Antibody Fv mutations against a YCII-related domain-containing protein from Russulaceae

The starting design is an antibody Fv that sits across a helical stretch of this fungal protein and a nearby loop. Its light chain lies along the helical surface, while its heavy chain reaches over to the loop.

Target: MATTSTPNTKHTFAVWAPDYTDPEAAQRRLAIRAEHLEGIKRLVGEGFIKYGGPVADPESKILNGSLLVVEAESAAAARAVLEKDPYWANNVWDKENLEVRSIDVGVNVR

Starting design: VH: EVQLQESGPGLVKPGGSLSLSCAASGFTFSHYYMSWVRQTPERGLEWVAYIYQLGLADYAPSTVKGRFTVSRDNAKNTLYLQMNSLTSEDTAVYYCAATSPFNDTYFDYWGQGTLVTVSS VL: DIQMTQSPASLSASVGDRVTITCRASENIYIFLAWYQQKPGKSPKLLVYNARNLAEGVPSRFSGSGSGTDFSLTISSLQPEDFATYYCQHYDGYGWTFGSGTKLEIK

Modelled complex:
Amino acid sequence: MATTSTPNTKHTFAVWAPDYTDPEAAQRRLAIRAEHLEGIKRLVGEGFIKYGGPVADPESKILNGSLLVVEAESAAAARAVLEKDPYWANNVWDKENLEVRSIDVGVNVR
Amino acid sequence: EVQLQESGPGLVKPGGSLSLSCAASGFTFSHYYMSWVRQTPERGLEWVAYIYQLGLADYAPSTVKGRFTVSRDNAKNTLYLQMNSLTSEDTAVYYCAATSPFNDTYFDYWGQGTLVTVSS
Amino acid sequence: DIQMTQSPASLSASVGDRVTITCRASENIYIFLAWYQQKPGKSPKLLVYNARNLAEGVPSRFSGSGSGTDFSLTISSLQPEDFATYYCQHYDGYGWTFGSGTKLEIK
Repeated sequence: MATTSTPNTKHTFAVWAPDYTDPEAAQRRLAIRAEHLEGIKRLVGEGFIKYGGPVADPESKILNGSLLVVEAESAAAARAVLEKDPYWANNVWDKENLEVRSIDVGVNVR
Repeated sequence: EVQLQESGPGLVKPGGSLSLSCAASGFTFSHYYMSWVRQTPERGLEWVAYIYQLGLADYAPSTVKGRFTVSRDNAKNTLYLQMNSLTSEDTAVYYCAATSPFNDTYFDYWGQGTLVTVSS
Repeated sequence: DIQMTQSPASLSASVGDRVTITCRASENIYIFLAWYQQKPGKSPKLLVYNARNLAEGVPSRFSGSGSGTDFSLTISSLQPEDFATYYCQHYDGYGWTFGSGTKLEIK
């Protein structure tokens, strides 16, 4: 028997947002970074972003993506918010490979 | 232990130039963003310049007006600041500072500072 | 540019006192404020980031609070090594802005 949920029920999603891998991608990320941070700070303040940070090449530590944990009514709603980000608009985040996956609390260490 | 050590103090007349350096040890220098921050009793702490791992740089508008250049040599673990056309407003203690690329909203490591005096 | 206004400019207190230092941002900065401690002749040291998170190794008597425009740093029981100048700081993506500092002196 499927359970009914109330409208506007929020769920938690993991977001994997790799950058494009062309030689200019890292510079595009740096060029629009300030605008991205303004948006991220607002989304943290509004409760959309619960955790997040940049991802980097392990050898050089040059940033090449983002990992986020977000709260939204659906995966589509979460994606819609992310697609307004300057990193989406300016071809920093790879539009073909951005993933939004539903998650739940598992092991919480620390 | 992490250490950042700025070059020794400098005395320069107005209109002159000075180069500062900062030697880093105890961490992987090439992984970090680096900054220069200066301090006076009257104006407090002021960010001067910021440089990413591969050399792209950003400058505080009031400081930069084409006078200051930050650079880094990752092979020598050294940060540099070239200061030209100095005025008395540039008199300050200059710190080098390091920021993790993963959270670059604050400065993780600071040098001990070096005094730059611009005086007739 | 965002301006950071600290108060008081100086404060005298005794060992064991509870002290609170404030910082006000000229516009909403959400939680994105850091606090530094600077002792005479030394460089600043990070105490708190993102308004309330203690940096590694910072004693639990320090705490940060606030969001939006109004922020506080509290020392619950002042120790002799806590006499220093304290600065707040924000990064807005374009530059770093520091408060003018609060000097905490022994009474």

All structures and binding effects here are computed, not measured in a laboratory. Numbering is sequential along each chain. Residues labelled heavy-chain or light-chain are the binder's, and the partners they touch are the target's.

The first mutation is heavy-chain Thr105Gln, in CDR-H3, where threonine makes no lasting contact. This mutant is predicted to bind more tightly and becomes the current lead. Glutamine hydrogen-bonds to target Lys41, probably because its longer side chain spans a gap that threonine cannot.

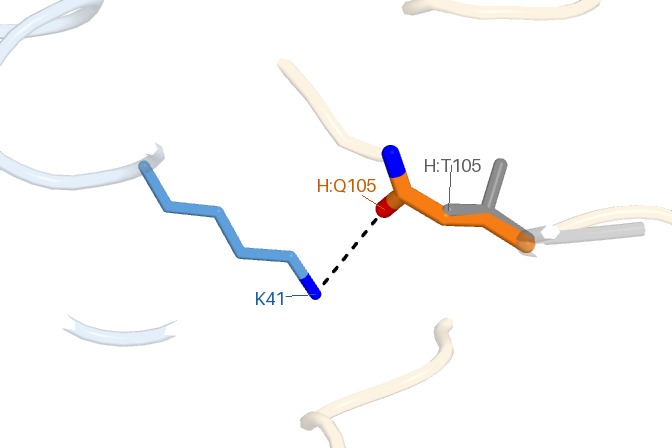
Heavy-chain Thr105Gln beside target Lys41, with the old side chain gray, the new one orange and target residues blue. In every panel, a dashed line is a polar contact in that particular model; only those that persist from model to model count as bonds in the text.

Heavy-chain Tyr33Arg replaces a CDR-H1 ring that only grazes Leu63. The model expects binding to fall sharply, and no reliable pose emerges. So faint a contact does not explain the loss, though the ring may support neighboring binder loops.

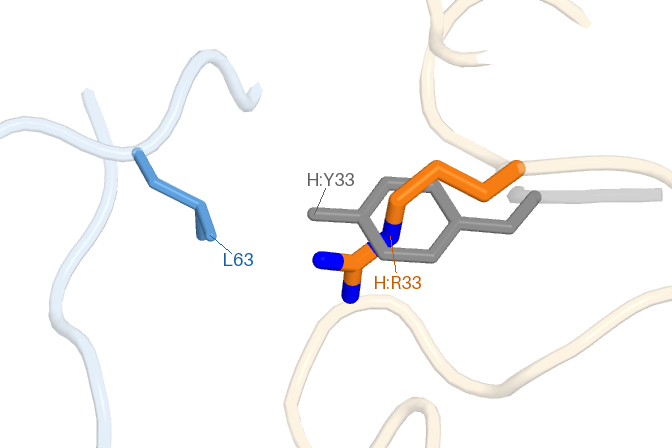
Heavy-chain Tyr33Arg near target Leu63.

Next comes heavy-chain Leu56Phe + light-chain Asp92Lys + light-chain Tyr94Ser. The leucine rests on Leu30, the aspartate brushes Glu38 and Lys41, and the tyrosine covers Ala34 while hydrogen-bonding to Glu38. Here the mutations greatly lower predicted binding. The complex has no dependable arrangement, and no single change can be blamed.

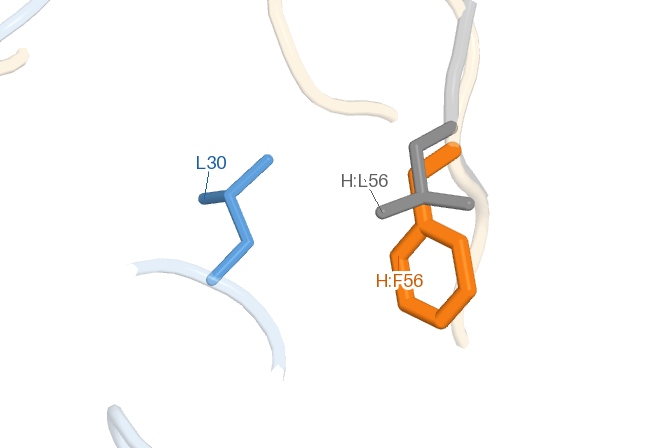
Heavy-chain Leu56Phe near target Leu30, overlaid on the lead's pose.

In heavy-chain Tyr52Leu + heavy-chain Leu56Val + light-chain Tyr30Trp, both original heavy-chain residues touch Leu30, and the heavy-chain tyrosine also hydrogen-bonds to Arg33. The light-chain tyrosine lies across Lys41, Arg42 and Gly45. The predicted effect is a probable impairment. Valine and tryptophan keep their predecessors' partners, but the new leucine hardly reaches Leu30 and cannot bond to Arg33. Heavy-chain Gln105 also releases Lys41, so several losses may contribute.

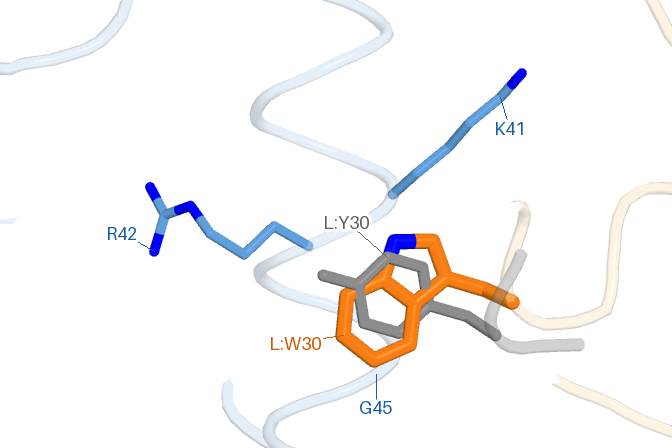
Light-chain Tyr30Trp with target Lys41, Arg42 and Gly45.

Light-chain Phe32Leu changes a CDR-L1 ring that lies against Lys41 and Val44. Predicted engagement wanes dramatically, leaving the binder without a credible placement. Leucine is also hydrophobic, so the ring's broad, flat face is probably what suits the lysine's carbon chain and the valine beside it.

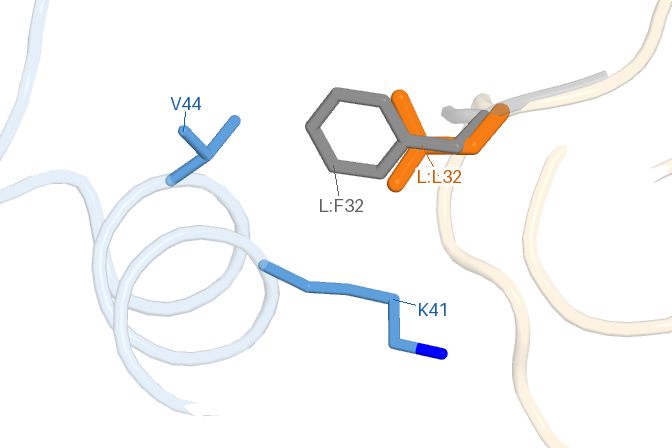
Light-chain Phe32Leu with target Lys41 and Val44.

Heavy-chain Gln105Tyr + light-chain Tyr30Val + light-chain Tyr94Met alters, respectively, the hydrogen bond to Lys41, the cover over Lys41, Arg42 and Gly45, and the contacts with Ala34 and Glu38. If these mutations are made, the binder is expected to bind worse. The new tyrosine meets Leu37 and valine trades Arg42 for Val44, but methionine finds no steady partner. Lost hydrogen bonds may contribute, as may repulsion from light-chain Glu27, now close to Glu38.

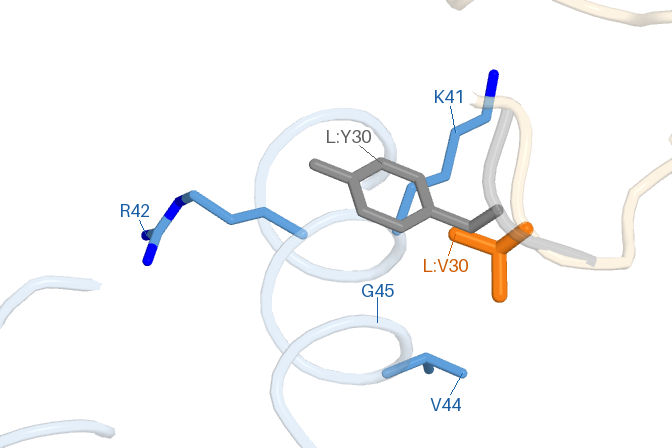
Light-chain Tyr30Val with target Lys41, Arg42, Val44 and Gly45.

Heavy-chain Tyr33Asn + light-chain Ile31Pro + light-chain Asp92Arg involves little direct contact: the tyrosine skims Leu63, the isoleucine has no regular partner, and the aspartate is just within reach of Glu38 and Lys41. This mutant is predicted to bind far more loosely, with no trustworthy pose. Proline could distort CDR-L1, but either other mutation might be responsible.

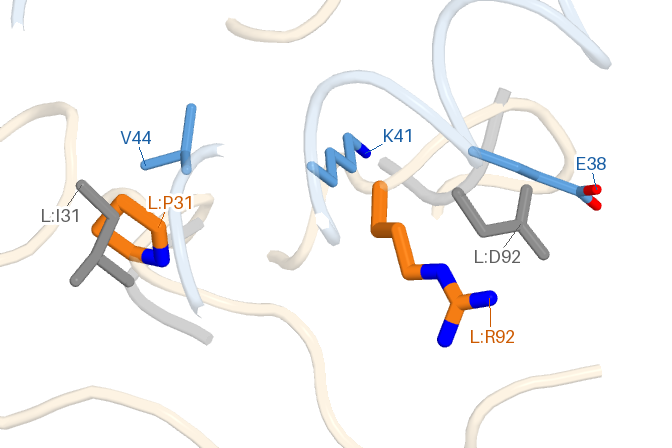
Light-chain Asp92Arg and Ile31Pro near target Glu38, Lys41 and Val44, overlaid on the lead's pose.

The next mutant is heavy-chain His31Gly + light-chain Tyr91Asp + light-chain Tyr94Lys. The histidine bonds to the Glu59 backbone and touches Ser60 and Lys61. Light-chain Tyr91 leans on and hydrogen-bonds to Arg33, with its backbone bonded to Lys41, while light-chain Tyr94 meets Ala34 and Glu38. The model expects binding to fall. Aspartate forms a salt bridge with Arg33 and keeps the backbone bond, but glycine and lysine make only glancing contact, which may outweigh the charge pairing.

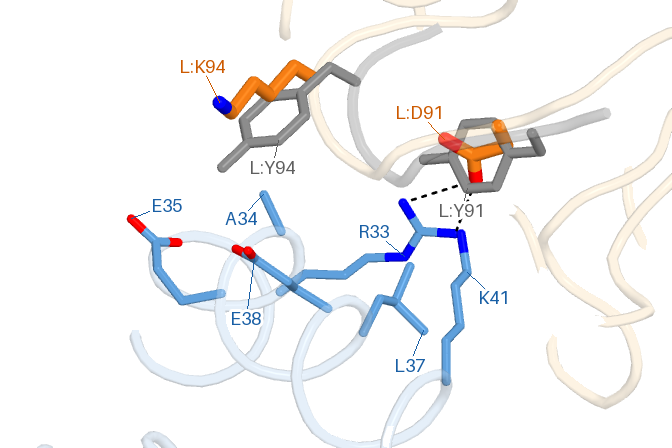
Light-chain Tyr91Asp and Tyr94Lys with target Arg33, Ala34, Glu38 and Lys41.

Light-chain Tyr30Ser removes the ring spanning Lys41, Arg42 and Gly45. Here predicted binding stays about steady, and the current lead is retained. Serine touches only Lys41, and light-chain His90 hydrogen-bonds to that lysine as heavy-chain Gln105 lets go. Such rearrangement may compensate, suggesting that neither the ring nor the glutamine's bond is indispensable.

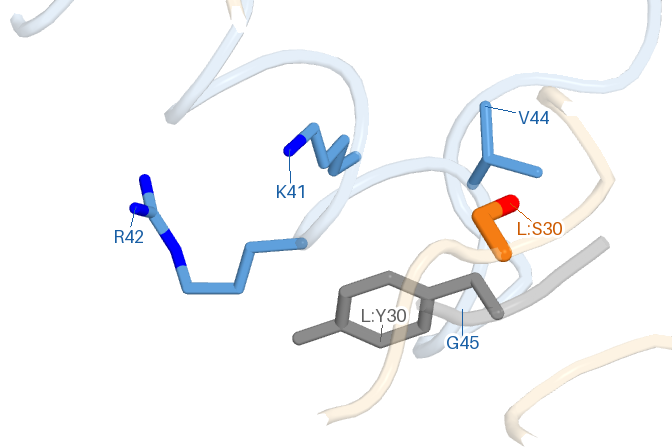
Light-chain Tyr30Ser with target Lys41, Arg42, Val44 and Gly45.

Heavy-chain Leu56Ile + light-chain Tyr91Val + light-chain Asp92Ser changes the contact with Leu30, the tyrosine holding Arg33 and Lys41, and the aspartate bordering Glu38 and Lys41. The prediction is a probable impairment. Isoleucine adds Gln27, serine remains marginal, and valine keeps only the backbone bond to Lys41. Heavy-chain Tyr52 also loses its bond to Arg33, so a poorly partnered arginine is a plausible cause.

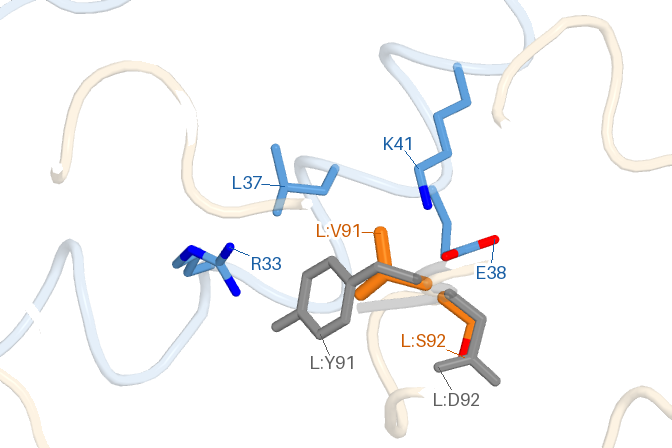
Light-chain Tyr91Val and Asp92Ser with target Arg33, Leu37, Glu38 and Lys41.

Light-chain Asp92Glu lengthens the CDR-L3 side chain that brushes Glu38 and Lys41. Computed engagement drops steeply, and the model cannot settle on a pose. The faint contacts do not account for this. Lysine and arginine here also accompanied lost poses, whereas serine did not, so length may matter more than charge.

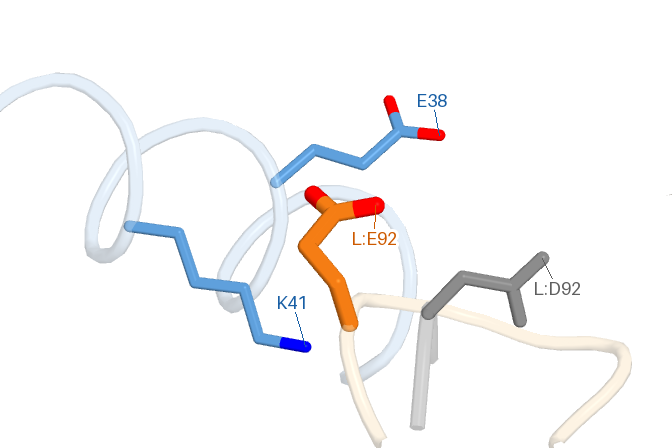
Light-chain Asp92Glu near target Glu38 and Lys41, overlaid on the lead's pose.

Heavy-chain His31Asn replaces the ring that bonds to the Glu59 backbone and rests on Ser60 and Lys61. With this mutation, the binder is expected to bind worse. Asparagine retains only Lys61, although heavy-chain Gln53 gains contacts with Ser60 and Ile62. As with glycine, the likely cost is losing histidine's reach to the backbone.

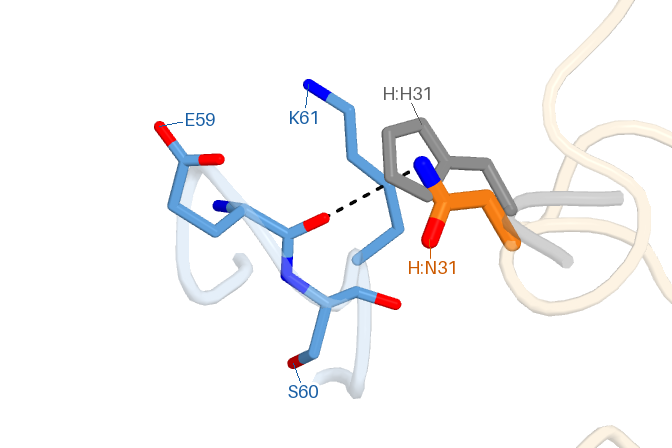
Heavy-chain His31Asn with target Glu59, Ser60 and Lys61.

Heavy-chain Phe102Tyr adds a hydroxyl to the CDR-H3 ring nestled against Pro54, Ala56 and Lys61. This mutant is predicted to bind more tightly and becomes the current lead. Its partners are unchanged, so the contacts leave the gain unexplained. A polar tip may suit a partly exposed site.

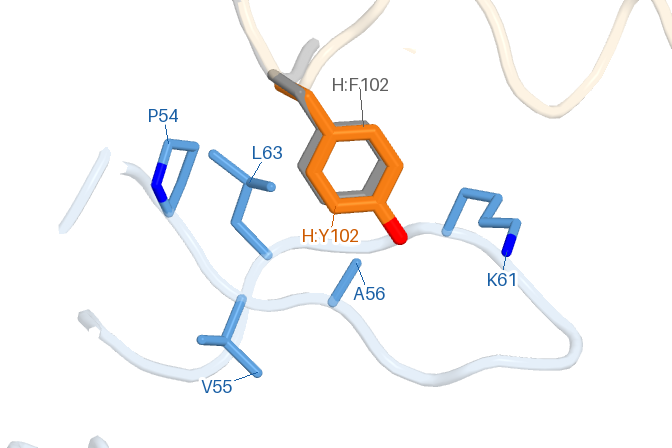
Heavy-chain Phe102Tyr with target Pro54, Val55, Ala56, Lys61 and Leu63.

Heavy-chain Leu56His changes the CDR-H2 residue resting on Leu30. The model expects binding to hold, and the current lead keeps its leucine. Histidine touches Leu30 too, suggesting that this contact tolerates different shapes and some polarity.

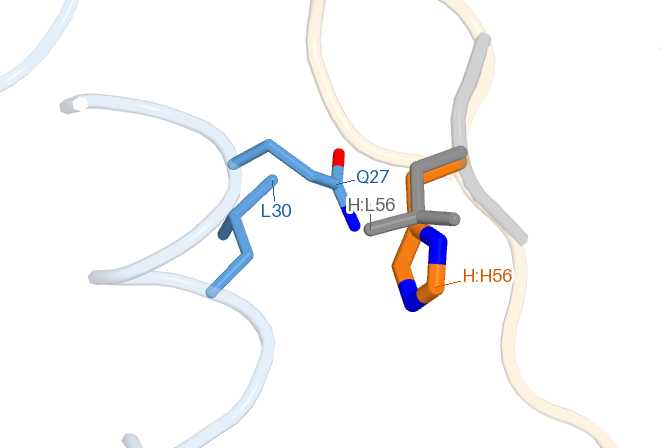
Heavy-chain Leu56His with target Gln27 and Leu30.

In light-chain Ile29Leu + Arg52Asp + Tyr91Asp, the isoleucine and arginine have no persistent target contact, while the tyrosine engages Arg33 and, through its backbone, Lys41. Here the mutations raise predicted binding, and all three enter the current lead. Light-chain Asp91 salt-bridges Arg33 and keeps the backbone bond, light-chain His90 bonds to Lys41, and heavy-chain Gln105 settles against Leu37. The other two mutated positions still make no contact. The salt bridge is an appealing explanation, but it also appeared in an earlier mutant predicted to bind worse, and no mutant isolates it.

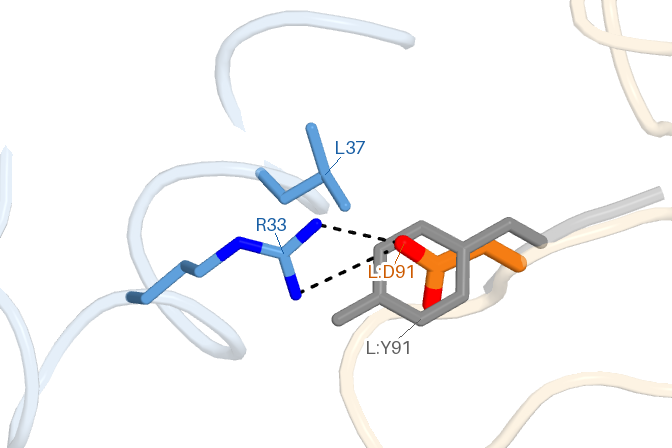
Light-chain Tyr91Asp with target Arg33 and Leu37.

Heavy-chain Tyr52Phe + heavy-chain Asp104Phe + light-chain Phe32Asn changes residues that respectively touch Leu30, salt-bridge Arg33, and cover Lys41 and Val44. The prediction is a severe impairment, with no convincing docked structure. Removing either the acid or the light-chain ring could be costly, and the latter would echo the leucine substitution there.

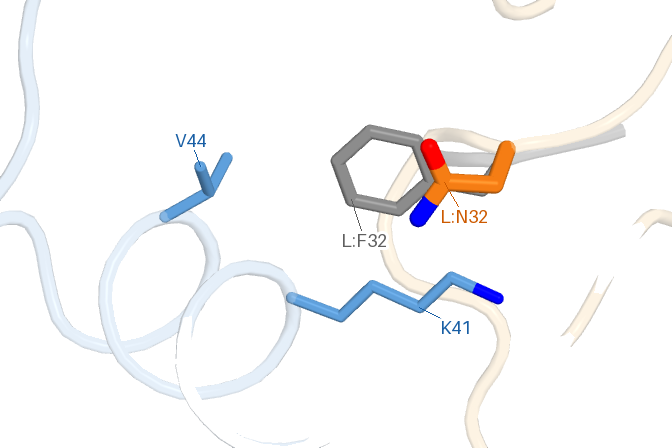
Light-chain Phe32Asn near target Lys41 and Val44, overlaid on the lead's pose.

Heavy-chain His31Arg + Tyr102Phe + Gln105Thr replaces the histidine on Glu59, Ser60 and Lys61, the tyrosine on Pro54, Ala56 and Lys61, and the glutamine on Leu37. Predicted engagement weakens greatly, and the pose becomes uncertain. Two of these mutations undo earlier gains, but the starting design docks with both original residues. Arginine, a long cation beside Lys61, is therefore a suspect, though it is not tested alone.

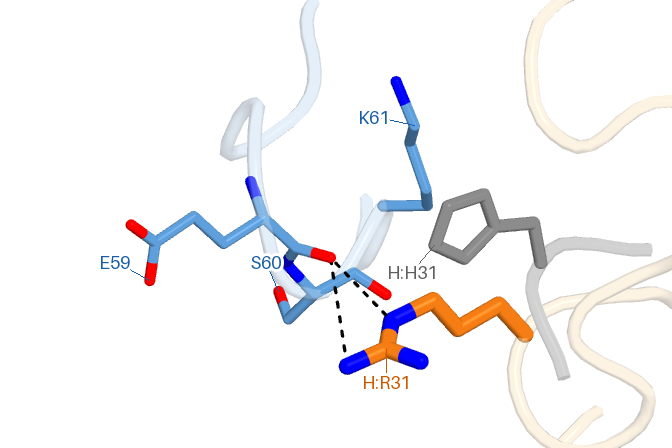
Heavy-chain His31Arg with target Glu59, Ser60 and Lys61.

The best design overall carries heavy-chain Phe102Tyr + Gln105 in place of the original threonine, together with light-chain Ile29Leu + Arg52Asp + Tyr91Asp. It is predicted to bind far better than the start, with a confidently modelled interface.

Final design: VH: EVQLQESGPGLVKPGGSLSLSCAASGFTFSHYYMSWVRQTPERGLEWVAYIYQLGLADYAPSTVKGRFTVSRDNAKNTLYLQMNSLTSEDTAVYYCAATSPYNDQYFDYWGQGTLVTVSS VL: DIQMTQSPASLSASVGDRVTITCRASENLYIFLAWYQQKPGKSPKLLVYNADNLAEGVPSRFSGSGSGTDFSLTISSLQPEDFATYYCQHDDGYGWTFGSGTKLEIK

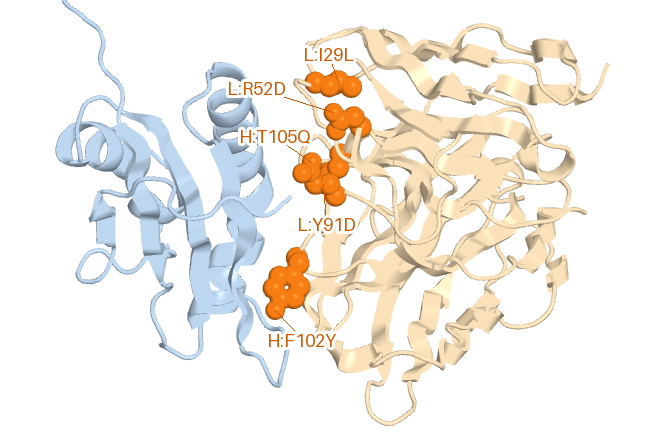
The final complex, with the target pale blue, the binder pale orange and side chains that differ from the start as orange spheres.

The predictions favor a binder that holds both the helical surface and the loop. On the helical side, target Lys41 and Val44 want the aromatic face of light-chain Phe32, with light-chain His90 and the backbone of light-chain Asp91 bonding to the lysine. Target Arg33 suits polar partners, here the acids of heavy-chain Asp104 and light-chain Asp91. Heavy-chain Gln105 offers a long polar side chain near Leu37, and light-chain Tyr94 covers Ala34 and Glu38, though its replacements are tested only in combination. Toward the loop, the predictions favor heavy-chain His31 for reaching the Glu59 backbone and heavy-chain Tyr102 against Pro54, Ala56 and Lys61.

Light-chain position 30 and heavy-chain position 56 appear to have room for variation. The predictions argue against removing the ring of light-chain Phe32, lengthening light-chain Asp92, or replacing heavy-chain His31 or Tyr33. The aspartate and the tyrosine hardly contact the target, so a faint contact is no assurance that a position is free to change.